# Substitutions at an arginine-rich site: a nanobody against holo-[acyl-carrier-protein] synthase

## The target and its site

The target is holo-[acyl-carrier-protein] synthase from the bacterium *Zavarzinella*, an enzyme that attaches the phosphopantetheine arm to acyl carrier protein. The sequence shown may be one domain of it.

Target sequence: MDAVGLGTEIVECARVRAMIDEHAERFLTRVYTPDEVRYCQTRKNSTEHFAAIWAAKEAVFKALRVAGRGGAPWAQIEVEYRDDAPRVKVRGTIRQRMVEAGVGSILLTTAFSRHYATATAVALRAGAG

The binder is a nanobody, a single antibody domain that binds mainly through three loops, CDR1 to CDR3.

Starting binder sequence: QVQLVESGGGVVQTGDSLMLSCTVSGHTFNIVDMGWFRQTPRKQREFVAAIVLEDDDEIYGNSVKGRFTVSRDNAKNMVYLRMNSLKPEDTAVYFCAVAKDDDYFEINPETFDYWGQGTQVTVSS

Structure prediction before any mutation:
Amino acid sequence: MDAVGLGTEIVECARVRAMIDEHAERFLTRVYTPDEVRYCQTRKNSTEHFAAIWAAKEAVFKALRVAGRGGAPWAQIEVEYRDDAPRVKVRGTIRQRMVEAGVGSILLTTAFSRHYATATAVALRAGAG
Amino acid sequence: QVQLVESGGGVVQTGDSLMLSCTVSGHTFNIVDMGWFRQTPRKQREFVAAIVLEDDDEIYGNSVKGRFTVSRDNAKNMVYLRMNSLKPEDTAVYFCAVAKDDDYFEINPETFDYWGQGTQVTVSS
């Protein structure tokens, strides 16, 4: 099993709360999918969950070596939790980036506390057919 | 189950164009991706192009981007590969494949569940 990329990110929850308070829908629609917003808003620690998902998207960008040129396509990476484990769905330009990088799958984990959320992503080489 | 039949292969010269067709039949209700792969005797199966059915996104392998176009006809359950500016390096057996998994590996050969038998494309110098 070959890892071809690795990314980690730490996100300050207070920063996410400030972005939500100040920009509301503009921030949410720029970074999150509708399903992610619904997931976070149904949780008691909604800000921490938003921070964890944002950290996850940044970790995936790093693992895929997607340059953050101010227009990062965060919503093209969707984090879905199944059995309390995060999974990654990709769309748009991120699909093409995975092909370019020879990546077949992405492993993801997230965690948070009151003040910080973190995520780690591992990009695994596409298997031979 | 799902059956795939490729057609349109043949022998052409460098610079020529060729269009491959794939008819997809059987239990097609869970198909999420339709695509093309190719194989030469000495290499692993290489991703060529795919269409993601959720949003009709077209994905191309690095060696064919800009030269090949993938498309589909929903009414006929067909997928096509138009190959322009063919090079000797494009010589291979071309396979049509479909994926039925909602896995995020839609471009990985391991995520494609059904395969055709292949059609030969040979590009002469």

Residues are numbered sequentially along each chain. The structures are models, and every outcome is a predicted change in binding rather than a measured one.

The target site combines a helix carrying R95, Q96, M98, V99 and E100, strands that include E80, R82, R87, V88 and K89, and loops around R91, G92 and A126 to G129. It is rich in positive charge, with a greasy patch at M98 and V99 and exposed backbone at the glycines.

In the starting model, binder CDR2 faces this charge with acids: E54 reaches R91 and R95, while D55 and D57 pair with R95. I59 lies on R95, Q96 and V99. In CDR3, D102 pairs with R82, Y104 covers R87, V88 and K89, and I107 meets V99. Framework residues N62 and K65 engage E100.

Each step below changes the baseline, the best design so far.

## Step 1: V52W

Binder V52, in CDR2, rests against target R95, close to the acids that pair with the same arginine. The substitution swaps a small greasy side chain for a large aromatic one.

Predicted binding is greatly reduced, and the baseline stays. The model finds no reliable placement for W52, so no new contacts can be read. Its bulk may be too much for this spot.

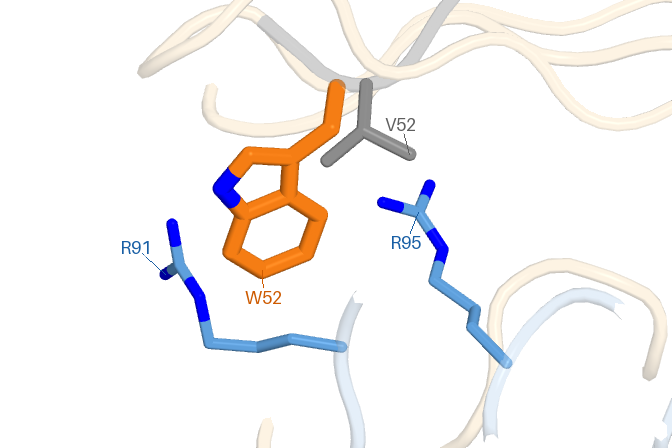
V52W beside target R91 and R95, with the old side chain gray, the new one orange and the target residues blue. Here and below, any dashes link polar atoms that lie close in one sampled model; the description keeps to bonds found in a majority of the models.

## Step 2: V52Q + D55E + I59L

All three positions are in CDR2. V52 touches R95, D55 forms a salt bridge with R95, and I59 packs against R95, Q96 and V99.

Predicted binding is reduced, though less drastically than in step 1, and the baseline stays. The pose is uncertain. E55 keeps the negative charge but on a longer side chain, which may not suit the same pairing; the three effects cannot be separated.

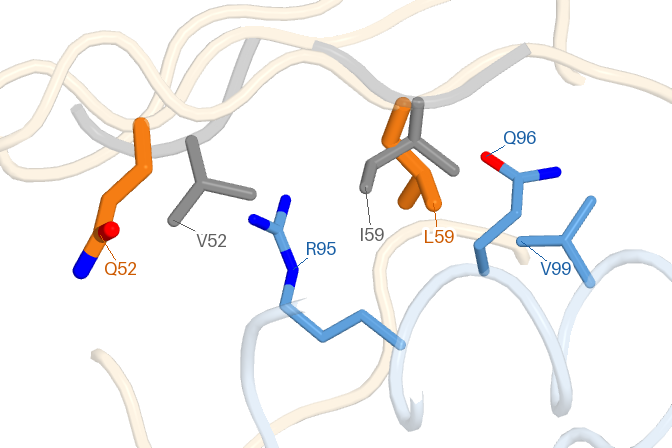
V52Q and I59L near target R95, Q96 and V99.

## Step 3: D57Q + D103P + E106N

D57 in CDR2 holds a salt bridge to R95. D103 and E106, both in CDR3, have no steady contact with the target. Together the substitutions remove three negative charges.

Predicted binding is improved, and this design becomes the baseline. The Q57 side chain hydrogen-bonds to R95 and to the backbone of G92, P103 packs on K89, and the N106 side chain hydrogen-bonds to the backbone of G104. Neutral polar groups can plausibly serve both arginine and exposed backbone, but the gain belongs to the set.

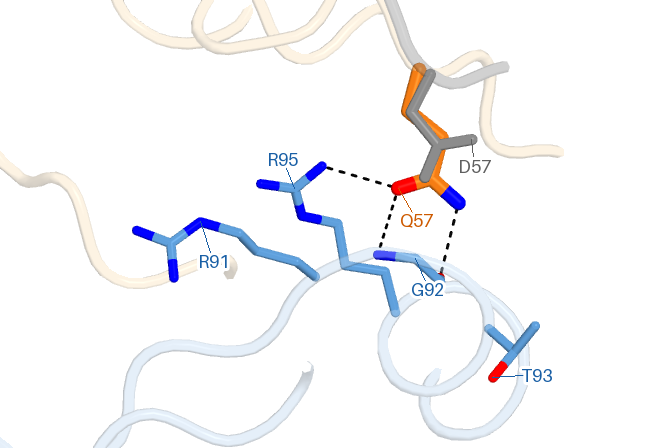
D57Q near target R91, G92, T93 and R95.

## Step 4: Q57L + D102R + Y104R + F105W

Q57 has the bonds just described. In CDR3, D102 now only grazes R87, Y104 hydrogen-bonds to E80 and lies over R82, R87, V88 and K89, and F105 fills a space lined by V90, R95, M98 and V99.

Predicted binding falls sharply, so the baseline is kept. No dependable pose emerges. Two new arginines facing a positively charged strand probably repel it, although the other changes may also contribute.

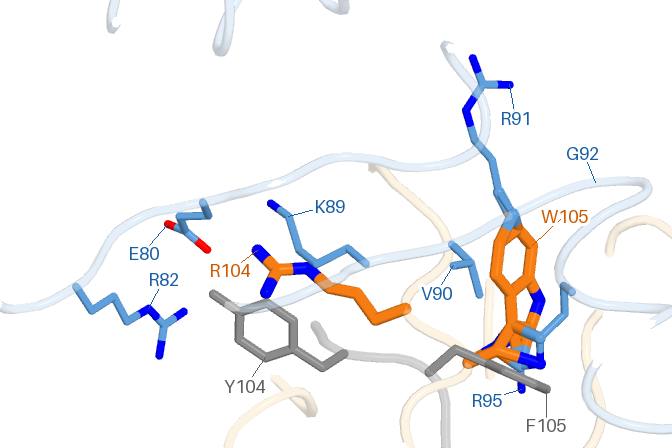
Y104R and F105W among target E80, R82, K89, V90, R91, G92 and R95.

## Step 5: I59H + P103E + Y104F

I59 packs on R95 and V99, P103 on K89, and Y104 keeps its bond to E80 and its broad packing. P103E places an acid near a lysine, while Y104F removes only a hydroxyl.

Predicted binding is much reduced, and the baseline does not change. The modelled placement is unreliable. Whatever E103 might offer K89, it does not rescue the set; phenylalanine cannot make tyrosine's hydrogen bond to E80, which is one possible cost.

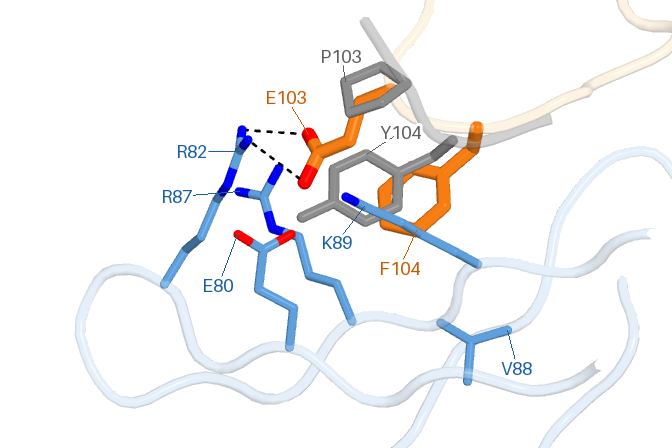
P103E and Y104F near target E80, R82, R87, V88 and K89.

## Step 6: N108S

N108, in CDR3, packs on A126, and its side chain hydrogen-bonds to the backbone of G127. Serine is also polar, but smaller.

Predicted binding is improved, and N108S joins the baseline. S108 keeps the hydrogen bond and packs on G127, while neighboring N106 gains packing on G104. The smaller side chain may allow a closer fit here. As a lone substitution, it can be credited with the gain.

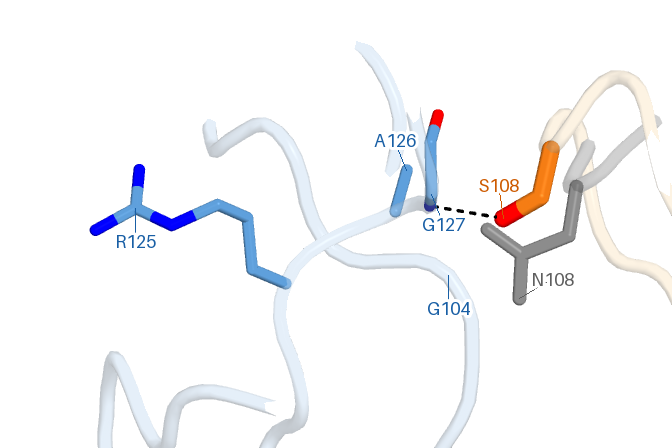
N108S near target G104, R125, A126 and G127.

## Step 7: E54D + I59F + I107V

E54 pairs with R91 and R95. I59 covers R95, Q96 and V99, and I107 packs on V99 and A126. The substitutions shorten an acid, enlarge one greasy residue and trim another.

Predicted binding drops by a large margin, leaving the baseline as it was. The pose cannot be trusted. The shorter D54 may reach the arginines less well, but nothing here isolates it.

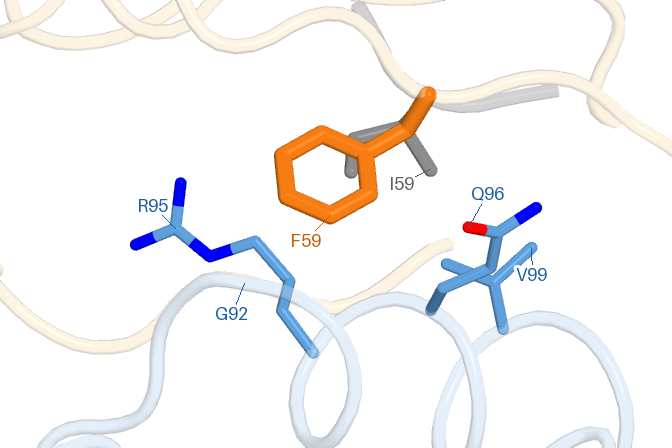
I59F near target G92, R95, Q96 and V99.

## Step 8: L53A + Q57D + S108N

L53 has no steady contact. Q57 bonds to G92 and R95, and S108 to G127. Two of these substitutions restore starting residues.

Predicted binding is far weaker, and the baseline holds. D57 regains its salt bridge to R95 but loses the bond to G92. N108 still bonds to G127, yet N106 loses its packing on G104. One salt bridge apparently does not make up for the other changes.

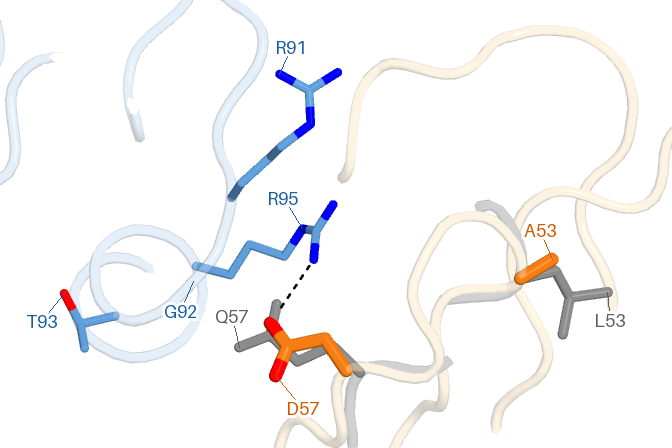
L53A and Q57D near target R91, G92, T93 and R95.

## Step 9: Q57R + P103W + S108L + E110F

Q57 and S108 supply hydrogen bonds, P103 packs on K89, and E110 merely grazes G127 and A128. The newcomers are mostly large.

Predicted binding is strongly reduced, so the baseline remains. The binder shifts to a different pose: W103 spreads over a surface from T33 and Q76 to R91, L108 meets V99, and R57 bonds to Q96 instead of R95. Positive charge at 57 suits an arginine neighbor poorly, and W103's extra contact does not compensate.

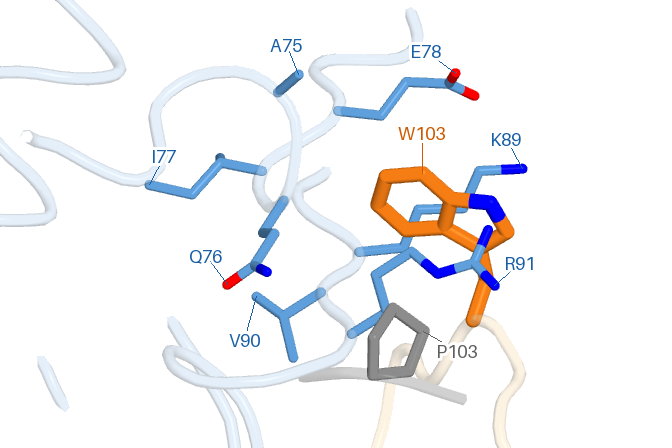
P103W near target A75, Q76, I77, E78, K89, V90 and R91, with the old binder laid onto the new pose.

## Step 10: D33R + A99V + D102N + P109T

D33 in CDR1, and A99 and D102 in CDR3, have no steady contact. P109 packs on A128 and G129.

Predicted binding is improved, and all four substitutions enter the baseline. T109 pairs backbone to backbone with G127, and its side chain hydrogen-bonds to the backbone of G129. F105 also gains contact with M98. Threonine can offer a side-chain hydrogen bond that proline cannot, but the other three may matter too.

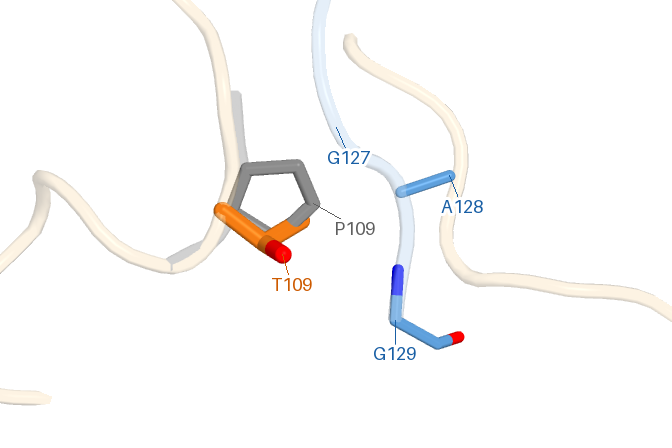
P109T near target G127, A128 and G129.

## Step 11: Q57Y

Q57 packs on G92 and hydrogen-bonds to its backbone and to R95. This lone substitution trades that compact amide for a large aromatic ring.

Predicted binding is greatly reduced; the baseline stands. Y57 packs on G92, R95 and Q96 but makes neither hydrogen bond. E54 loses its salt bridge to R95, and I59 its contact there. The ring's size probably disturbs its neighbors.

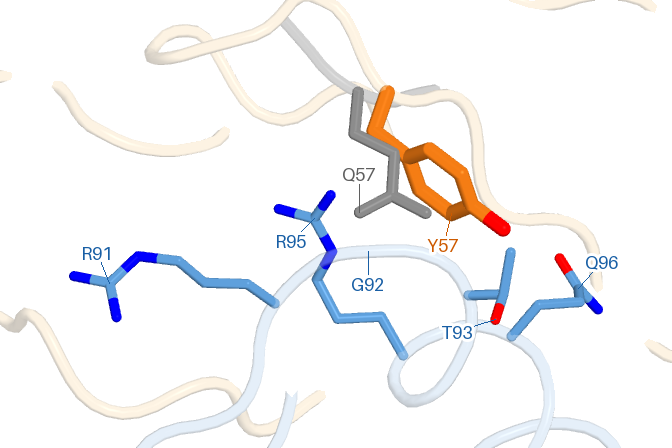
Q57Y near target R91, G92, T93, R95 and Q96.

## Step 12: R33Q + E58M + Y104F

R33 touches nothing steadily, and E58 in CDR2 only brushes Q96. Y104 bonds to E80 and packs on R87, V88 and K89.

Predicted binding is reduced, and the baseline is retained. F104 keeps the packing but loses the bond to E80. That is the clearest change in contacts and a likely cause, though not an isolated one.

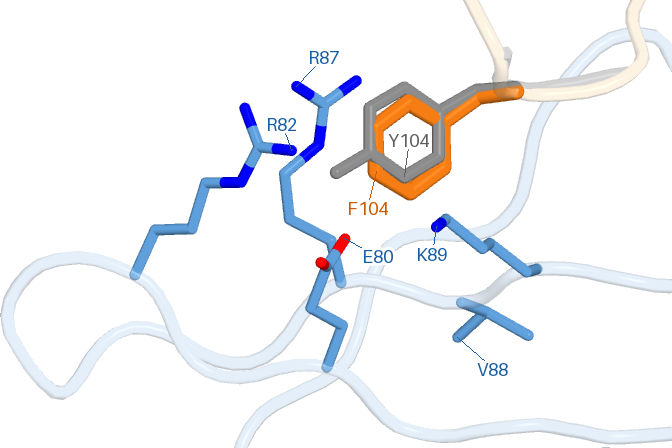
Y104F near target E80, R82, R87, V88 and K89.

## Step 13: D55S + Q57I + N106I + I107L

D55 pairs with R95, Q57 bonds to G92 and R95, N106 bonds to G104, and I107 packs on V99 and A126. Three polar or charged positions change character at once.

Predicted binding suffers a large loss, and the baseline is untouched. The model no longer places the binder with confidence. Isoleucine's side chain cannot hydrogen-bond, so both Q57I and N106I remove that option.

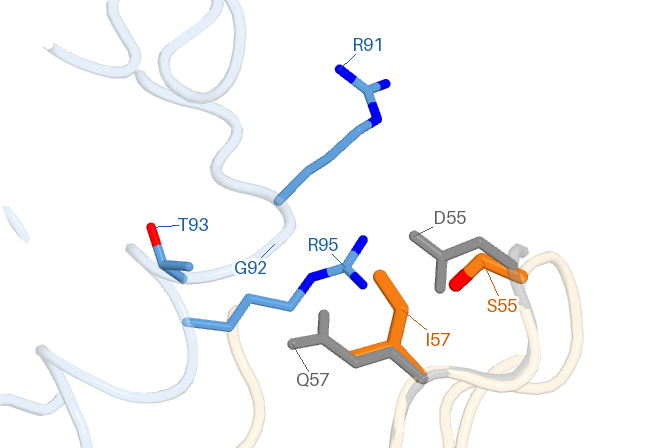
D55S and Q57I near target R91, G92, T93 and R95, laid onto the earlier design's pose.

## Step 14: D55T + P103E + T109V

D55 pairs with R95, P103 packs on K89, and T109 bonds to G127 and G129.

Predicted binding is far lower, and the baseline persists. The interface cannot be read reliably. D55T gives up the charge facing R95, and T109V the hydroxyl near G129; either could hurt.

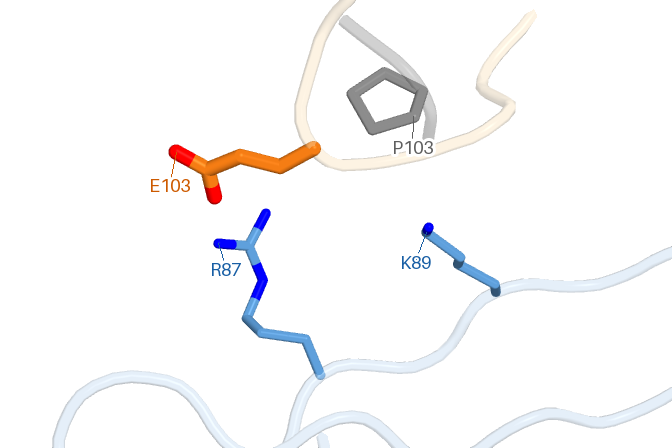
P103E near target R87 and K89, laid onto the earlier design's pose.

## Step 15: D55Y + I59T + Y104K + N106T

D55 pairs with R95, I59 packs on R95 and V99, Y104 spans E80 to K89, and N106 bonds to G104.

Predicted binding is again heavily reduced, with no change of baseline. No trustworthy pose results. D55Y removes a negative charge beside R95 while Y104K adds a positive one near R87 and K89, a poor electrostatic exchange.

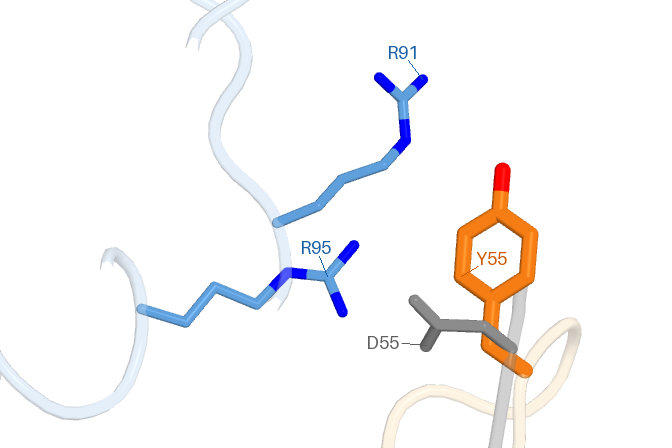
D55Y near target R91 and R95, laid onto the earlier design's pose.

## Step 16: D55N + Y104F + N106V + I107Y

The old contacts are D55 with R95, Y104 with E80 and its strand neighbors, N106 with G104, and I107 with V99 and A126. D55N is the subtlest change at 55, similar in size but neutral.

Predicted binding is much poorer, and the baseline carries on. The pose is unresolved. Loss of charge at 55 is a plausible contributor among several.

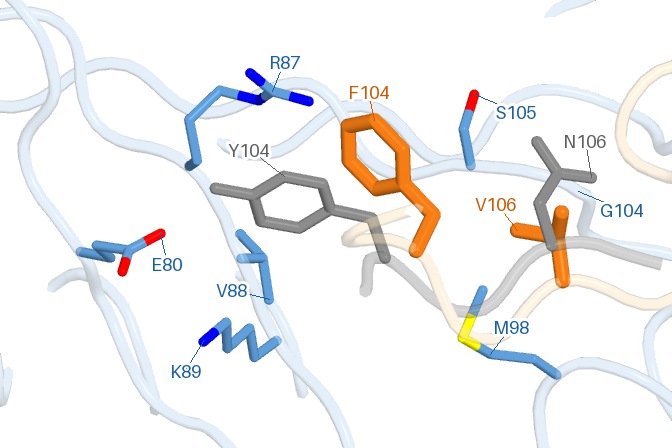
Y104F and N106V near target E80, R87, V88, K89, M98, G104 and S105, laid onto the earlier design's pose.

## Step 17: P103S

P103 packs on K89, its only steady contact. Serine is smaller and polar, and it stands alone here.

Predicted binding is greatly reduced, so the baseline is unchanged. The model gives no secure pose. Losing one contact hardly explains so large a drop; proline's stiffer backbone may help hold CDR3 in shape.

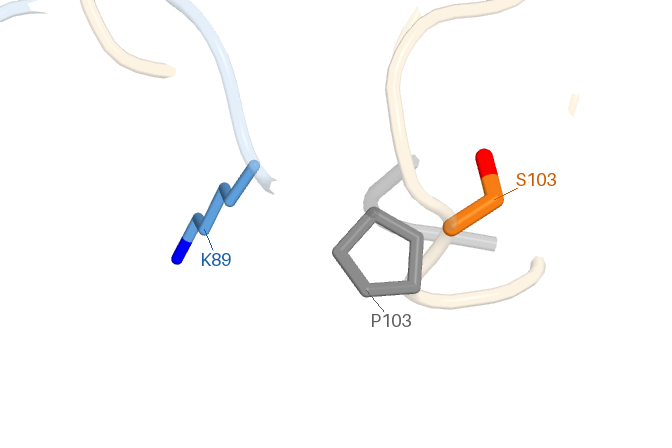
P103S near target K89.

## The final design

The best design is the baseline set at step 10. It combines D33R, D57Q, A99V, D102N, D103P, E106N, N108S and P109T, and its predicted binding is far better than the start's, with a confidently modelled interface.

Final binder sequence: QVQLVESGGGVVQTGDSLMLSCTVSGHTFNIVRMGWFRQTPRKQREFVAAIVLEDDQEIYGNSVKGRFTVSRDNAKNMVYLRMNSLKPEDTAVYFCAVVKDNPYFNISTETFDYWGQGTQVTVSS

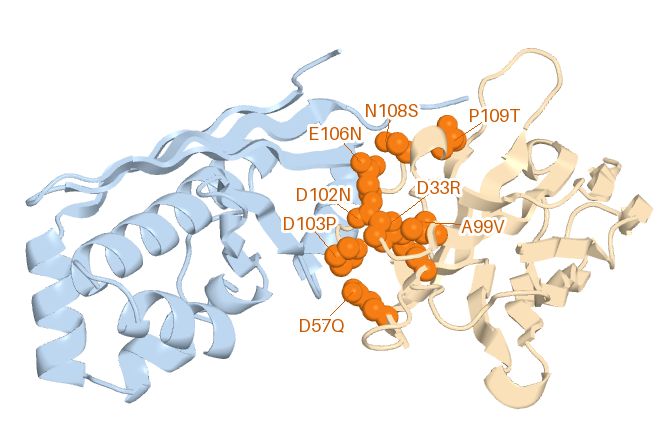
The whole final complex, with the target pale blue, the binder pale orange and the side chains that differ from the start shown as orange spheres.

## What this target wants from a binder

The predictions favor a CDR2 that meets R91 and R95 with well-placed acids, not simply with more of them. E54 and D55 carry that role. Every replacement tried at 55, including glutamate, came in a set that fared worse. Position 57 favors glutamine, which serves both R95 and the G92 backbone; tyrosine fails there alone, and leucine, isoleucine, arginine and aspartate fail in company. V52 should stay small, since tryptophan alone is costly.

In CDR3, P103 appears valuable beyond its contact with K89, as serine alone shows. Y104 suits the strand with an aromatic face and a hydroxyl for E80; sets with phenylalanine, lysine or arginine there all do worse. Small polar side chains suit the exposed backbone: N106 at G104, S108 at G127 and T109 at G129. Only the serine's benefit is isolated.

Greasy I59, F105 and I107 cover the patch around V99, and no set that altered them improved. Framework N62 and K65 engage E100 but were never varied, so their importance is untested. The predictions advise against added positive charge near R82, R87 and K89, bulk at 52 or 57, and trading hydrogen bonds to the glycine loops for greasy contact.